# Substitutions in a nanobody against ribosomal RNA large subunit methyltransferase H

The target is ribosomal RNA large subunit methyltransferase H from Alphaproteobacteria.

Target sequence: MRVIVAAVGRLRDGPEAAMTVDYLQRAAQAGRQIGFKGFDLVEVEGKPPGDMRAEAAALFRATPDDARKILLDERGAEWTSRQLAEKLARWRDDGVACTTFWIGGADGASQGVKDNADEKLAFGRQTWPHRLVRVMISEQVYRAVTILCSTPYHRD

Starting nanobody, numbered sequentially rather than by an antibody scheme: EVQLVESGGGLVQPGGSLTLSCAASGFAGIFTIMAWYRQAPGKKRELVAGIVSTGLADYMDSVKGRFTISRDNAKNSVYLQMNSLRAEDTAVYYCAALVLLDGAVTYWGQGTLVTVSS

The two are predicted to dock like this:
């Protein structure tokens, strides 16, 4: 199964993108043995920037057909790291080709993005710094892979 | 029980500086993210700055270049250095921390008052 983090806002050459890619590379190295085919960051922008409809279209273009789509949304479900790991493993075992995590723009995701998500995930009920959300989800994806590999990283 | 305790608030003149500290107790791990929020009288609580476990930080636009967030994972502490303070920075400042154990749990401090006044 492939995993994509699709984020509105191009932070390339910045520390946020570099750290996200580092976590996803670690996840790819650990996950290769257990049925994960790759972990990628795709940064997108709407044209014009800040237009939620354009941002939605950019997210959809970055998302493979038949992908499992998870929106990061403060009103979403609050998953533990173990619950995230169990969901990724279940989707892998069910033959899902790709899982895509969506991160909306600084003003949030459009209704079209919300309506097309298969799941919604929250990091608590608070708004966190938008530029850091891609770092947070990439770390959680790496942690989920370490749980599935029984590799020492996660502590309950 | 996890507890967050803020300190360092007070009265300061415009253009002045303050350092806020927040110490966590009762938690042996590393928080996914620590942050500062603020609430001015009659306003909604708003995010000021956040910092992930690796030290990467981000800020609201109105405080960029004036405020610096840092953390010490060994002490489970987060700091906010506030420079070039303005009257609009007057608020109660809250420390927050997120952990993803058996659910996403956000812990809050009780707040520390910052007053920027002549």
């Amino acid at each position: 199964m492939r995993v994509i983090v699709a984020a509105v806002g191009r932070l390339r050459d910045g520390p946020e993108a570099a750290m996200t890619v580092d976590y996803l590379q670690r996840a790819a190295q650990a996950g290769r043995q257990i049925g994960f085919k790759g972990f990628d960051l795709v940064e997108v922008e709407g044209k014009p920037p800040g237009d939620m409809r354009a941002e939605a279209a950019a997210l959809f273009r970055a998302t493979p057909d038949d992908a499992r789509k998870i929106l990061l949304d403060e009103r979403g479900a609050e998953w533990t790291s173990r619950q995230l790991a169990e969901k990724l493993a279940r989707w892998r075992d069910d033959g899902v080709a790709c899982t895509t995590f969506w991160i909306g723009g600084a003003d949030g995701a459009s209704q079209g993005v919300k309506d097309n998500a298969d799941e919604k995930l929250a990091f608590g009920r608070q708004t966190w710094p938008h530029r850091l959300v891609r770092v947070m989800i990439s770390e959680q994806v790496y942690r989920a892979v370490t749980i599935l590999c029984s590799t020492p990283y996660h502590r309950d | 029980e996890v507890q967050l305790v803020e300190s360092g608030g007070g009265l300061v003149q415009p253009g002045g500086s303050l350092t806020l500290s927040c110490a966590a107790s009762g938690f042996a791990g590393i928080f996914t993210i620590m942050a500062w929020y603020r609430q001015a009288p009659g306003k909604k609580r708003e995010l000021v700055a956040g910092i992930v476990s690796t030290g990467l930080a981000d800020y609201m636009d109105s405080v960029k270049g004036r405020f610096t967030i840092s953390r010490d994972n060994a002490k489970n502490s987060v700091y906010l250095q506030m420079n070039s303070l303005r009257a609009e920075d007057t608020a109660v400042y809250y420390c927050a921390a997120l952990v993803l154990l058996d659910g996403a749990v956000t812990y809050w401090g009780q707040g520390t008052l910052v007053t920027v006044s002549s």

All structures and binding outcomes here come from computation, not from measurement.

1. Q: The starting nanobody is the first parent. Its Gly50, in CDR2, only grazes target Pro129 and Leu132. Does predicted binding get worse or better with G50L?
A: Far worse, most likely. The mutant cannot be placed reliably on the target, so its contacts are unknown. Glycine has no side chain, and there may be no room for leucine here.

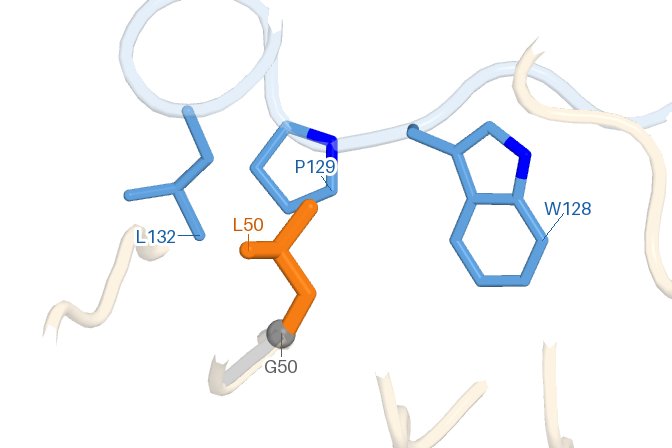
G50L overlaid on the parent's pose, with the old residue gray, the new one orange, and target Trp128, Pro129 and Leu132 blue. Dashes in these pictures mark polar contacts in a single prediction; the text counts only contacts that most of the models share.

2. Q: In the binder's CDR3, Ala104 rests against target Glu78 and Phe123, while Thr106 skims Gly124, Gln126 and Trp128. How do A104P and T106V together affect the favourability of binding?
A: It is predicted to rise sharply, and this mutant becomes the parent. Pro104 contacts target Glu78, and Val106 settles against target Gln126. Proline may stiffen the loop, and replacing threonine's hydroxyl with a methyl may improve packing, but neither substitution can be credited alone.

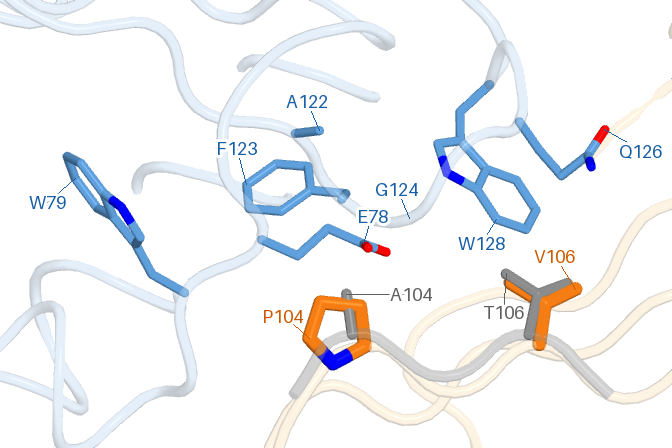
A104P and T106V with target Glu78, Phe123, Gly124, Gln126 and Trp128.

3. Q: Also in CDR3, Leu98 lies against target Phe123 and Trp128, and Leu101 against target Arg143. What is the effect of L98Y with L101K?
A: Very unfavourable: modelled binding suffers badly, and no dependable complex emerges. Tyrosine may crowd the target's aromatic rings, and lysine may repel its arginine. Either could account for the loss.

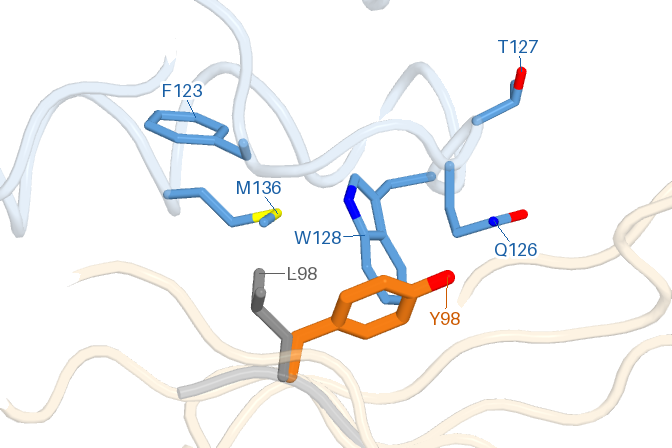
L98Y overlaid on the parent's pose, with target Phe123, Trp128 and Met136.

4. Q: Binder Asp58, in CDR2, meets target Pro129, Arg131 and Leu132. Would D58E strengthen the binder's grip?
A: No, the predicted grip is much weaker. Glu58 keeps the same charge and partners, while binder Ala35 loses contact with target Trp128. The longer side chain may fit less well, though the contacts hardly explain so large a loss.

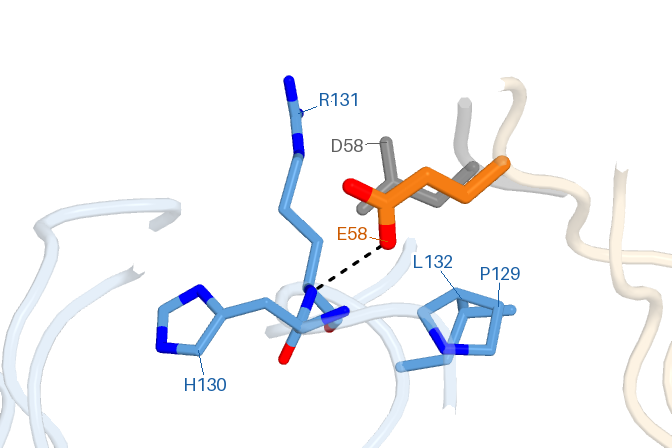
D58E with target Pro129, Arg131 and Leu132.

5. Q: In CDR3, Leu100 touches target Phe123 and Gln140, and Pro104 touches target Glu78. Does the mutant with L100T and P104V enhance binding?
A: No, it greatly reduces computed binding. Yet Thr100 forms hydrogen bonds with target Ser81 and Gln140, and Val104 contacts target Glu78, Trp79 and Phe123. Polar groups must shed water to form such bonds, so the gains may not repay the loss of leucine's hydrophobic bulk or proline's rigidity.

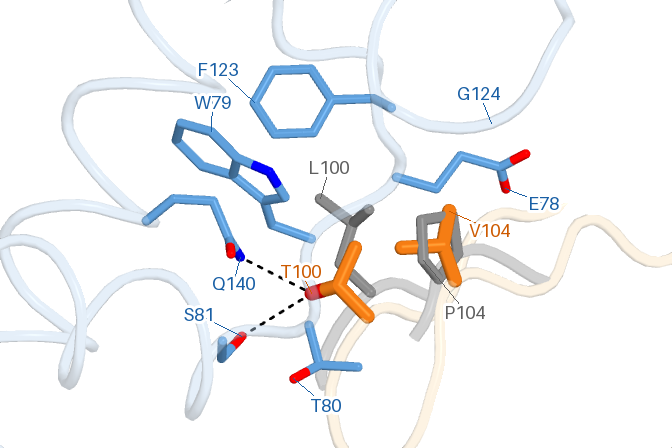
L100T and P104V with target Glu78, Trp79, Ser81, Phe123 and Gln140.

6. Q: Binder Leu101 leans on target Arg143. Does L101F reduce affinity?
A: No, predicted affinity increases, and this mutant becomes the parent. Phe101 lies against target His154 and forms a backbone-to-backbone hydrogen bond with target Ser81. Its flat ring probably suits the histidine and may help seat the loop.

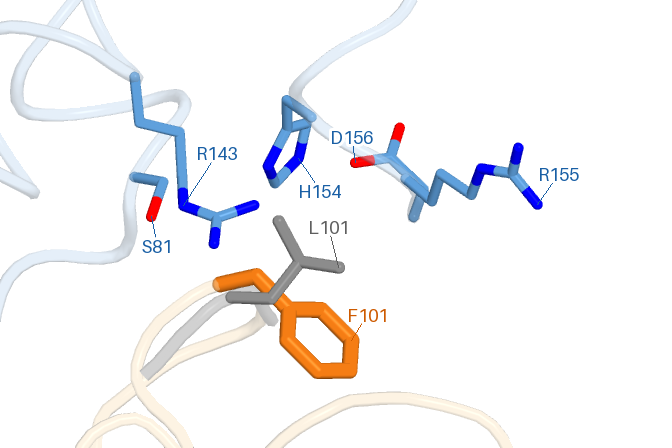
L101F with target Ser81, Arg143 and His154.

7. Q: Binder Ile33, in CDR1, sits against target Trp128, Pro129 and Met136. Is binding expected to get worse or better with I33L?
A: Most likely neither, so the parent stays. Leu33 keeps target Trp128 and Met136 but leaves Pro129. Binder Ala35 and Leu98 also lose touch with target Trp128 and Phe123, respectively. Those contacts seem dispensable here, perhaps because an equally large hydrophobic side chain still covers the patch.

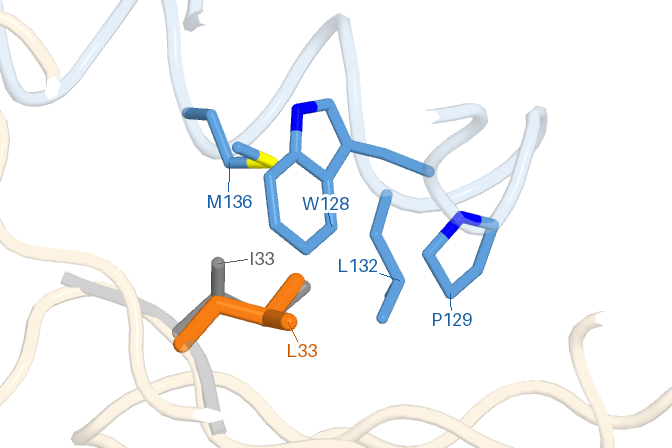
I33L with target Trp128, Pro129 and Met136.

8. Q: Binder Ile51, in CDR2, makes only glancing contact with target Leu132. How does I51P affect the favourability of binding?
A: It falls steeply in the prediction, and the mutant has no convincing bound position. With so little contact to lose, the likely cause is structural: proline restricts the backbone and lacks an amide hydrogen, which could distort the strand leading into CDR2.

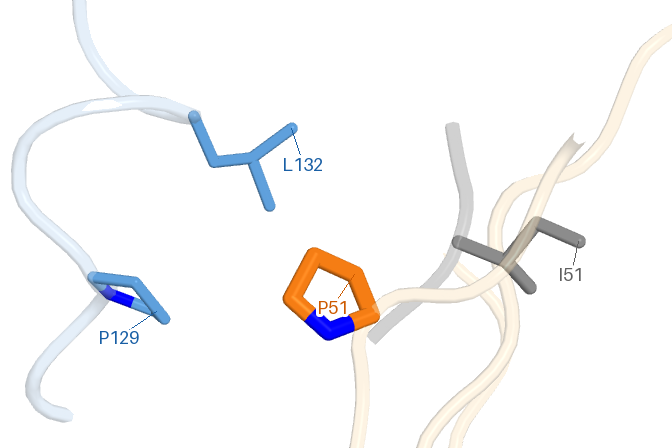
I51P with target Pro129 and Leu132.

9. Q: Binder Leu98 nestles against the rings of target Phe123 and Trp128. How would you characterise the effect of L98R?
A: Strongly unfavourable for predicted binding. No trustworthy arrangement of the two proteins is found. Arginine is longer and charged, and probably cannot be accommodated where the compact, nonpolar leucine fits.

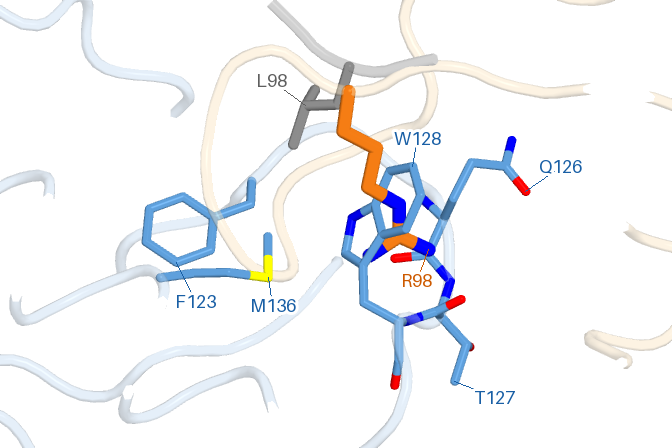
L98R overlaid on the parent's pose, with target Phe123, Trp128 and Met136.

10. Q: Binder Ala57, in CDR2, brushes target Leu132, while Phe101 contacts target His154 and bonds to the backbone of Ser81. Would A57I with F101Q strengthen the grip?
A: No, the modelled grip weakens greatly, and the binder's placement becomes uncertain. A branched isoleucine may disturb CDR2, and glutamine gives up the aromatic ring. The two effects cannot be separated.

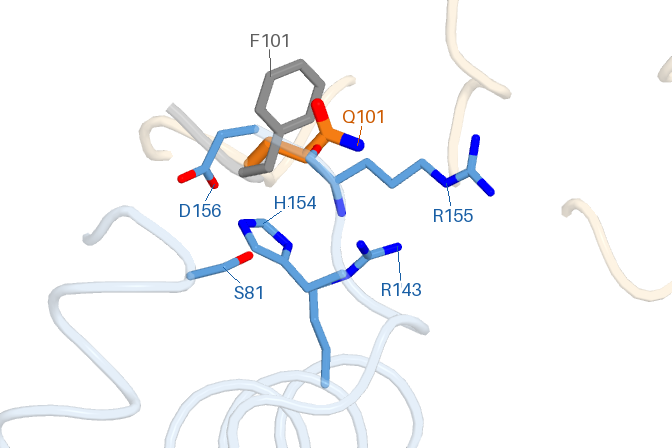
F101Q overlaid on the parent's pose, with target Ser81, Arg143 and His154.

11. Q: Binder Ile33 covers target Trp128, Pro129 and Met136. Does I33Q enhance binding?
A: No, predicted binding drops a long way. Gln33 still reaches target Trp128 and Met136 but not Pro129, and binder Leu98 parts from target Phe123. I33L sheds these contacts without harm, so the likelier cause is the burial of a polar amide against a hydrophobic surface.

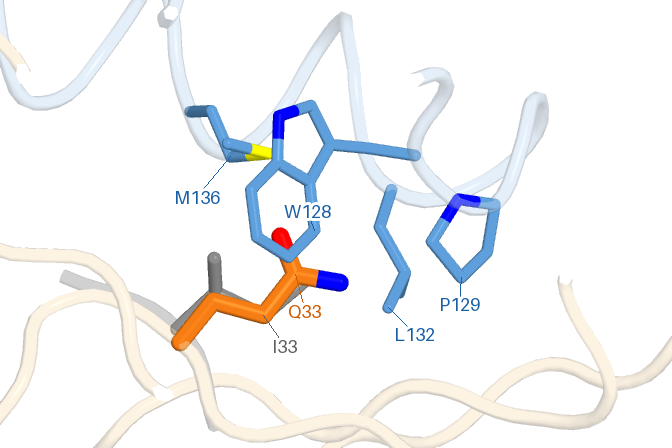
I33Q with target Trp128, Pro129 and Met136.

12. Q: Binder Leu56, in CDR2, contacts target Pro15, Glu16, Met19 and Leu132, all in helices, and Phe101 engages target Ser81 and His154. Does L56K with F101N reduce affinity?
A: Yes, computed affinity decreases sharply. Lys56 retains only target Pro15 and Met19. Asn101 still touches target His154 but bonds to the backbone of Arg155 instead of Ser81, and binder Ala35 leaves target Trp128. Both substitutions give up hydrophobic packing, and either or both may be responsible.

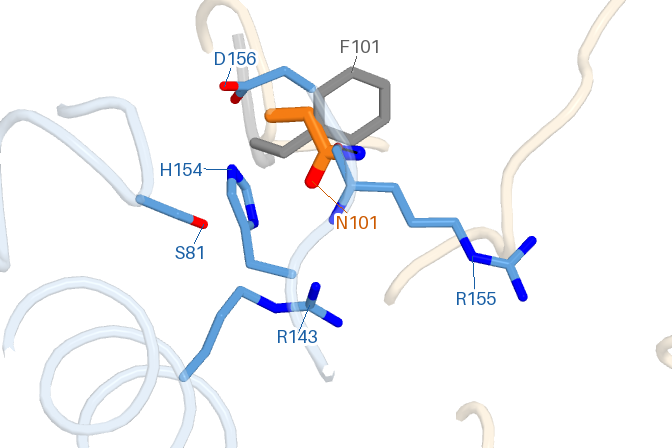
F101N with target Ser81, His154 and Arg155.

13. Q: Binder Gly103, in CDR3, scarcely reaches target Thr80. Does predicted binding get worse or better with G103T?
A: Worse, most likely. Thr103 makes the same faint contact, so the interface offers no clear explanation. The loop may need a backbone turn that glycine adopts more easily than threonine.

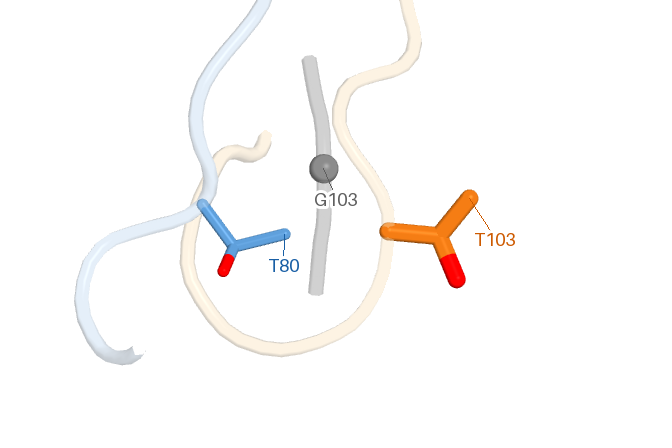
G103T with target Thr80.

14. Q: The neighbouring binder residue, Asp102, also just grazes target Thr80. How does D102Q affect the favourability of binding?
A: It is predicted to go down. Gln102 remains at the margin, while binder Phe101 loses its backbone hydrogen bond with target Ser81. Aspartate may help through its charge or by shaping the loop.

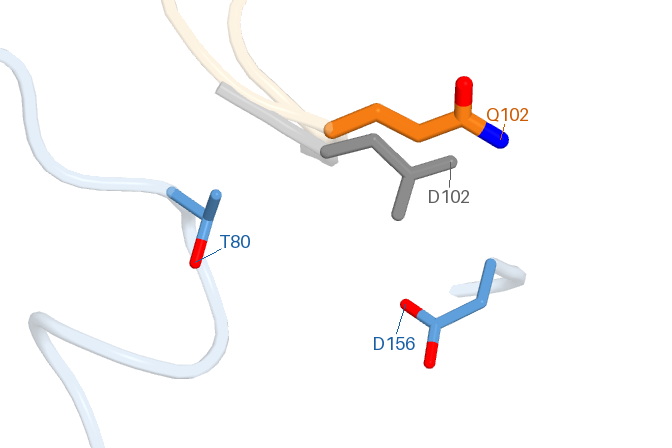
D102Q with target Thr80 and Asp156.

15. Q: Binder Ile51 lies just within reach of target Leu132. What is the effect of I51W on binding?
A: Very unfavourable in the model, which yields no reliable complex. Since proline and tryptophan both fare badly, isoleucine probably supports the nanobody's own structure, in a space too small for an indole ring.

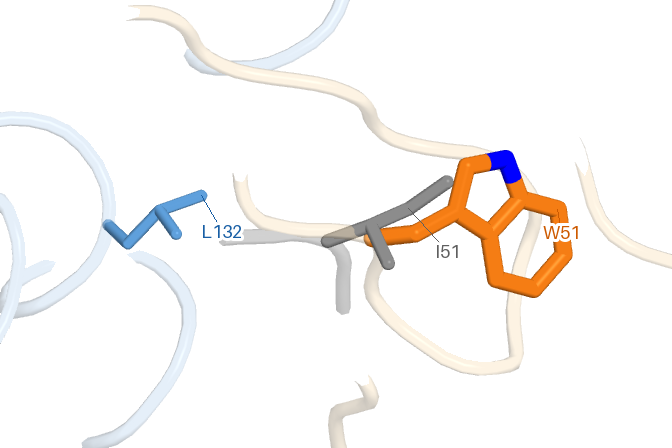
I51W with target Leu132.

16. Q: Binder Val52, in CDR2, rests on target Leu132. Would V52L strengthen the grip?
A: Yes, it strengthens predicted binding, and this mutant becomes the parent. Leu52 keeps target Leu132 and also reaches Val135 and Met136. The extra carbon appears to fill space along the hydrophobic face of that helix.

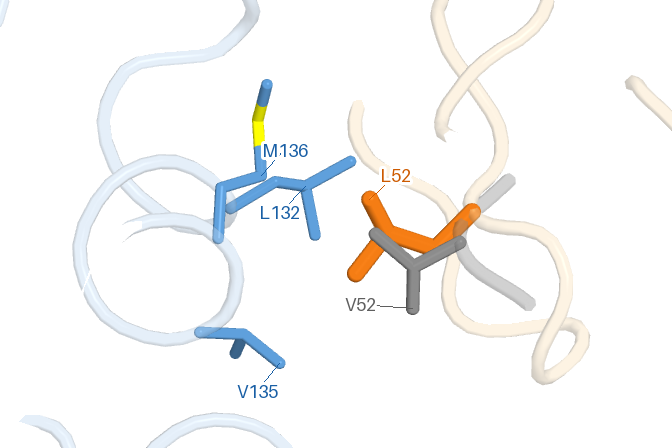
V52L with target Leu132, Val135 and Met136.

17. Q: Binder Leu100 lies against target Phe123 and Gln140. Does L100S enhance binding?
A: No, it greatly reduces expected binding. Ser100 forms hydrogen bonds with target Ser81 and Gln140 but no longer covers Phe123, and binder Pro104 loses contact with target Gly124. As with the mutant containing L100T, new polar bonds seem a poor exchange for leucine's nonpolar surface.

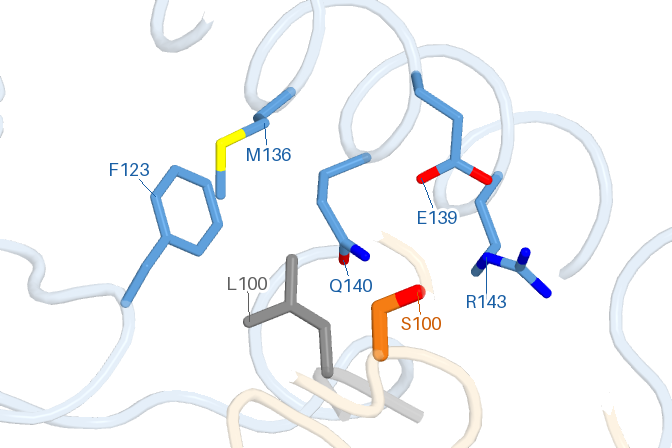
L100S with target Phe123, Met136 and Gln140.

The best design overall is mutant 16, which carries V52L, L101F, A104P and T106V. It is predicted to bind far better than the starting nanobody, and its interface is modelled with confidence.

Final sequence: EVQLVESGGGLVQPGGSLTLSCAASGFAGIFTIMAWYRQAPGKKRELVAGILSTGLADYMDSVKGRFTISRDNAKNSVYLQMNSLRAEDTAVYYCAALVLFDGPVVYWGQGTLVTVSS

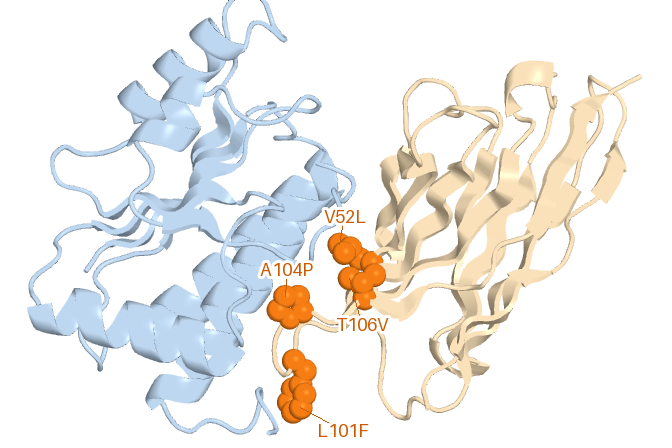
The whole final complex, with the target pale blue, the binder pale orange, and side chains that differ from the start as orange spheres.

The predictions favour hydrophobic side chains of well-matched size over target Phe123, Trp128, Pro129, Leu132, Val135 and Met136. On the binder, that means isoleucine or leucine at 33 and leucine at 52, 98 and 100. Around this core they favour an aromatic Phe101 against target His154, the short Asp58 beside target Arg131, and the pair Pro104 and Val106, introduced together. Binder Leu56 covers target Pro15, Glu16 and Met19, though it is never changed alone. The binder's framework residues Tyr37, Leu47 and Trp108 meet the target loop from Gln126 to Pro129, but their importance is untested.

The predictions disfavour polar or charged replacements at binder positions 33, 98 and 100, even where hydrogen bonds are gained, as well as a longer acid at 58. They also favour keeping binder Gly50, Ile51, Asp102 and Gly103, which hardly touch the target but probably let their neighbours sit properly against it.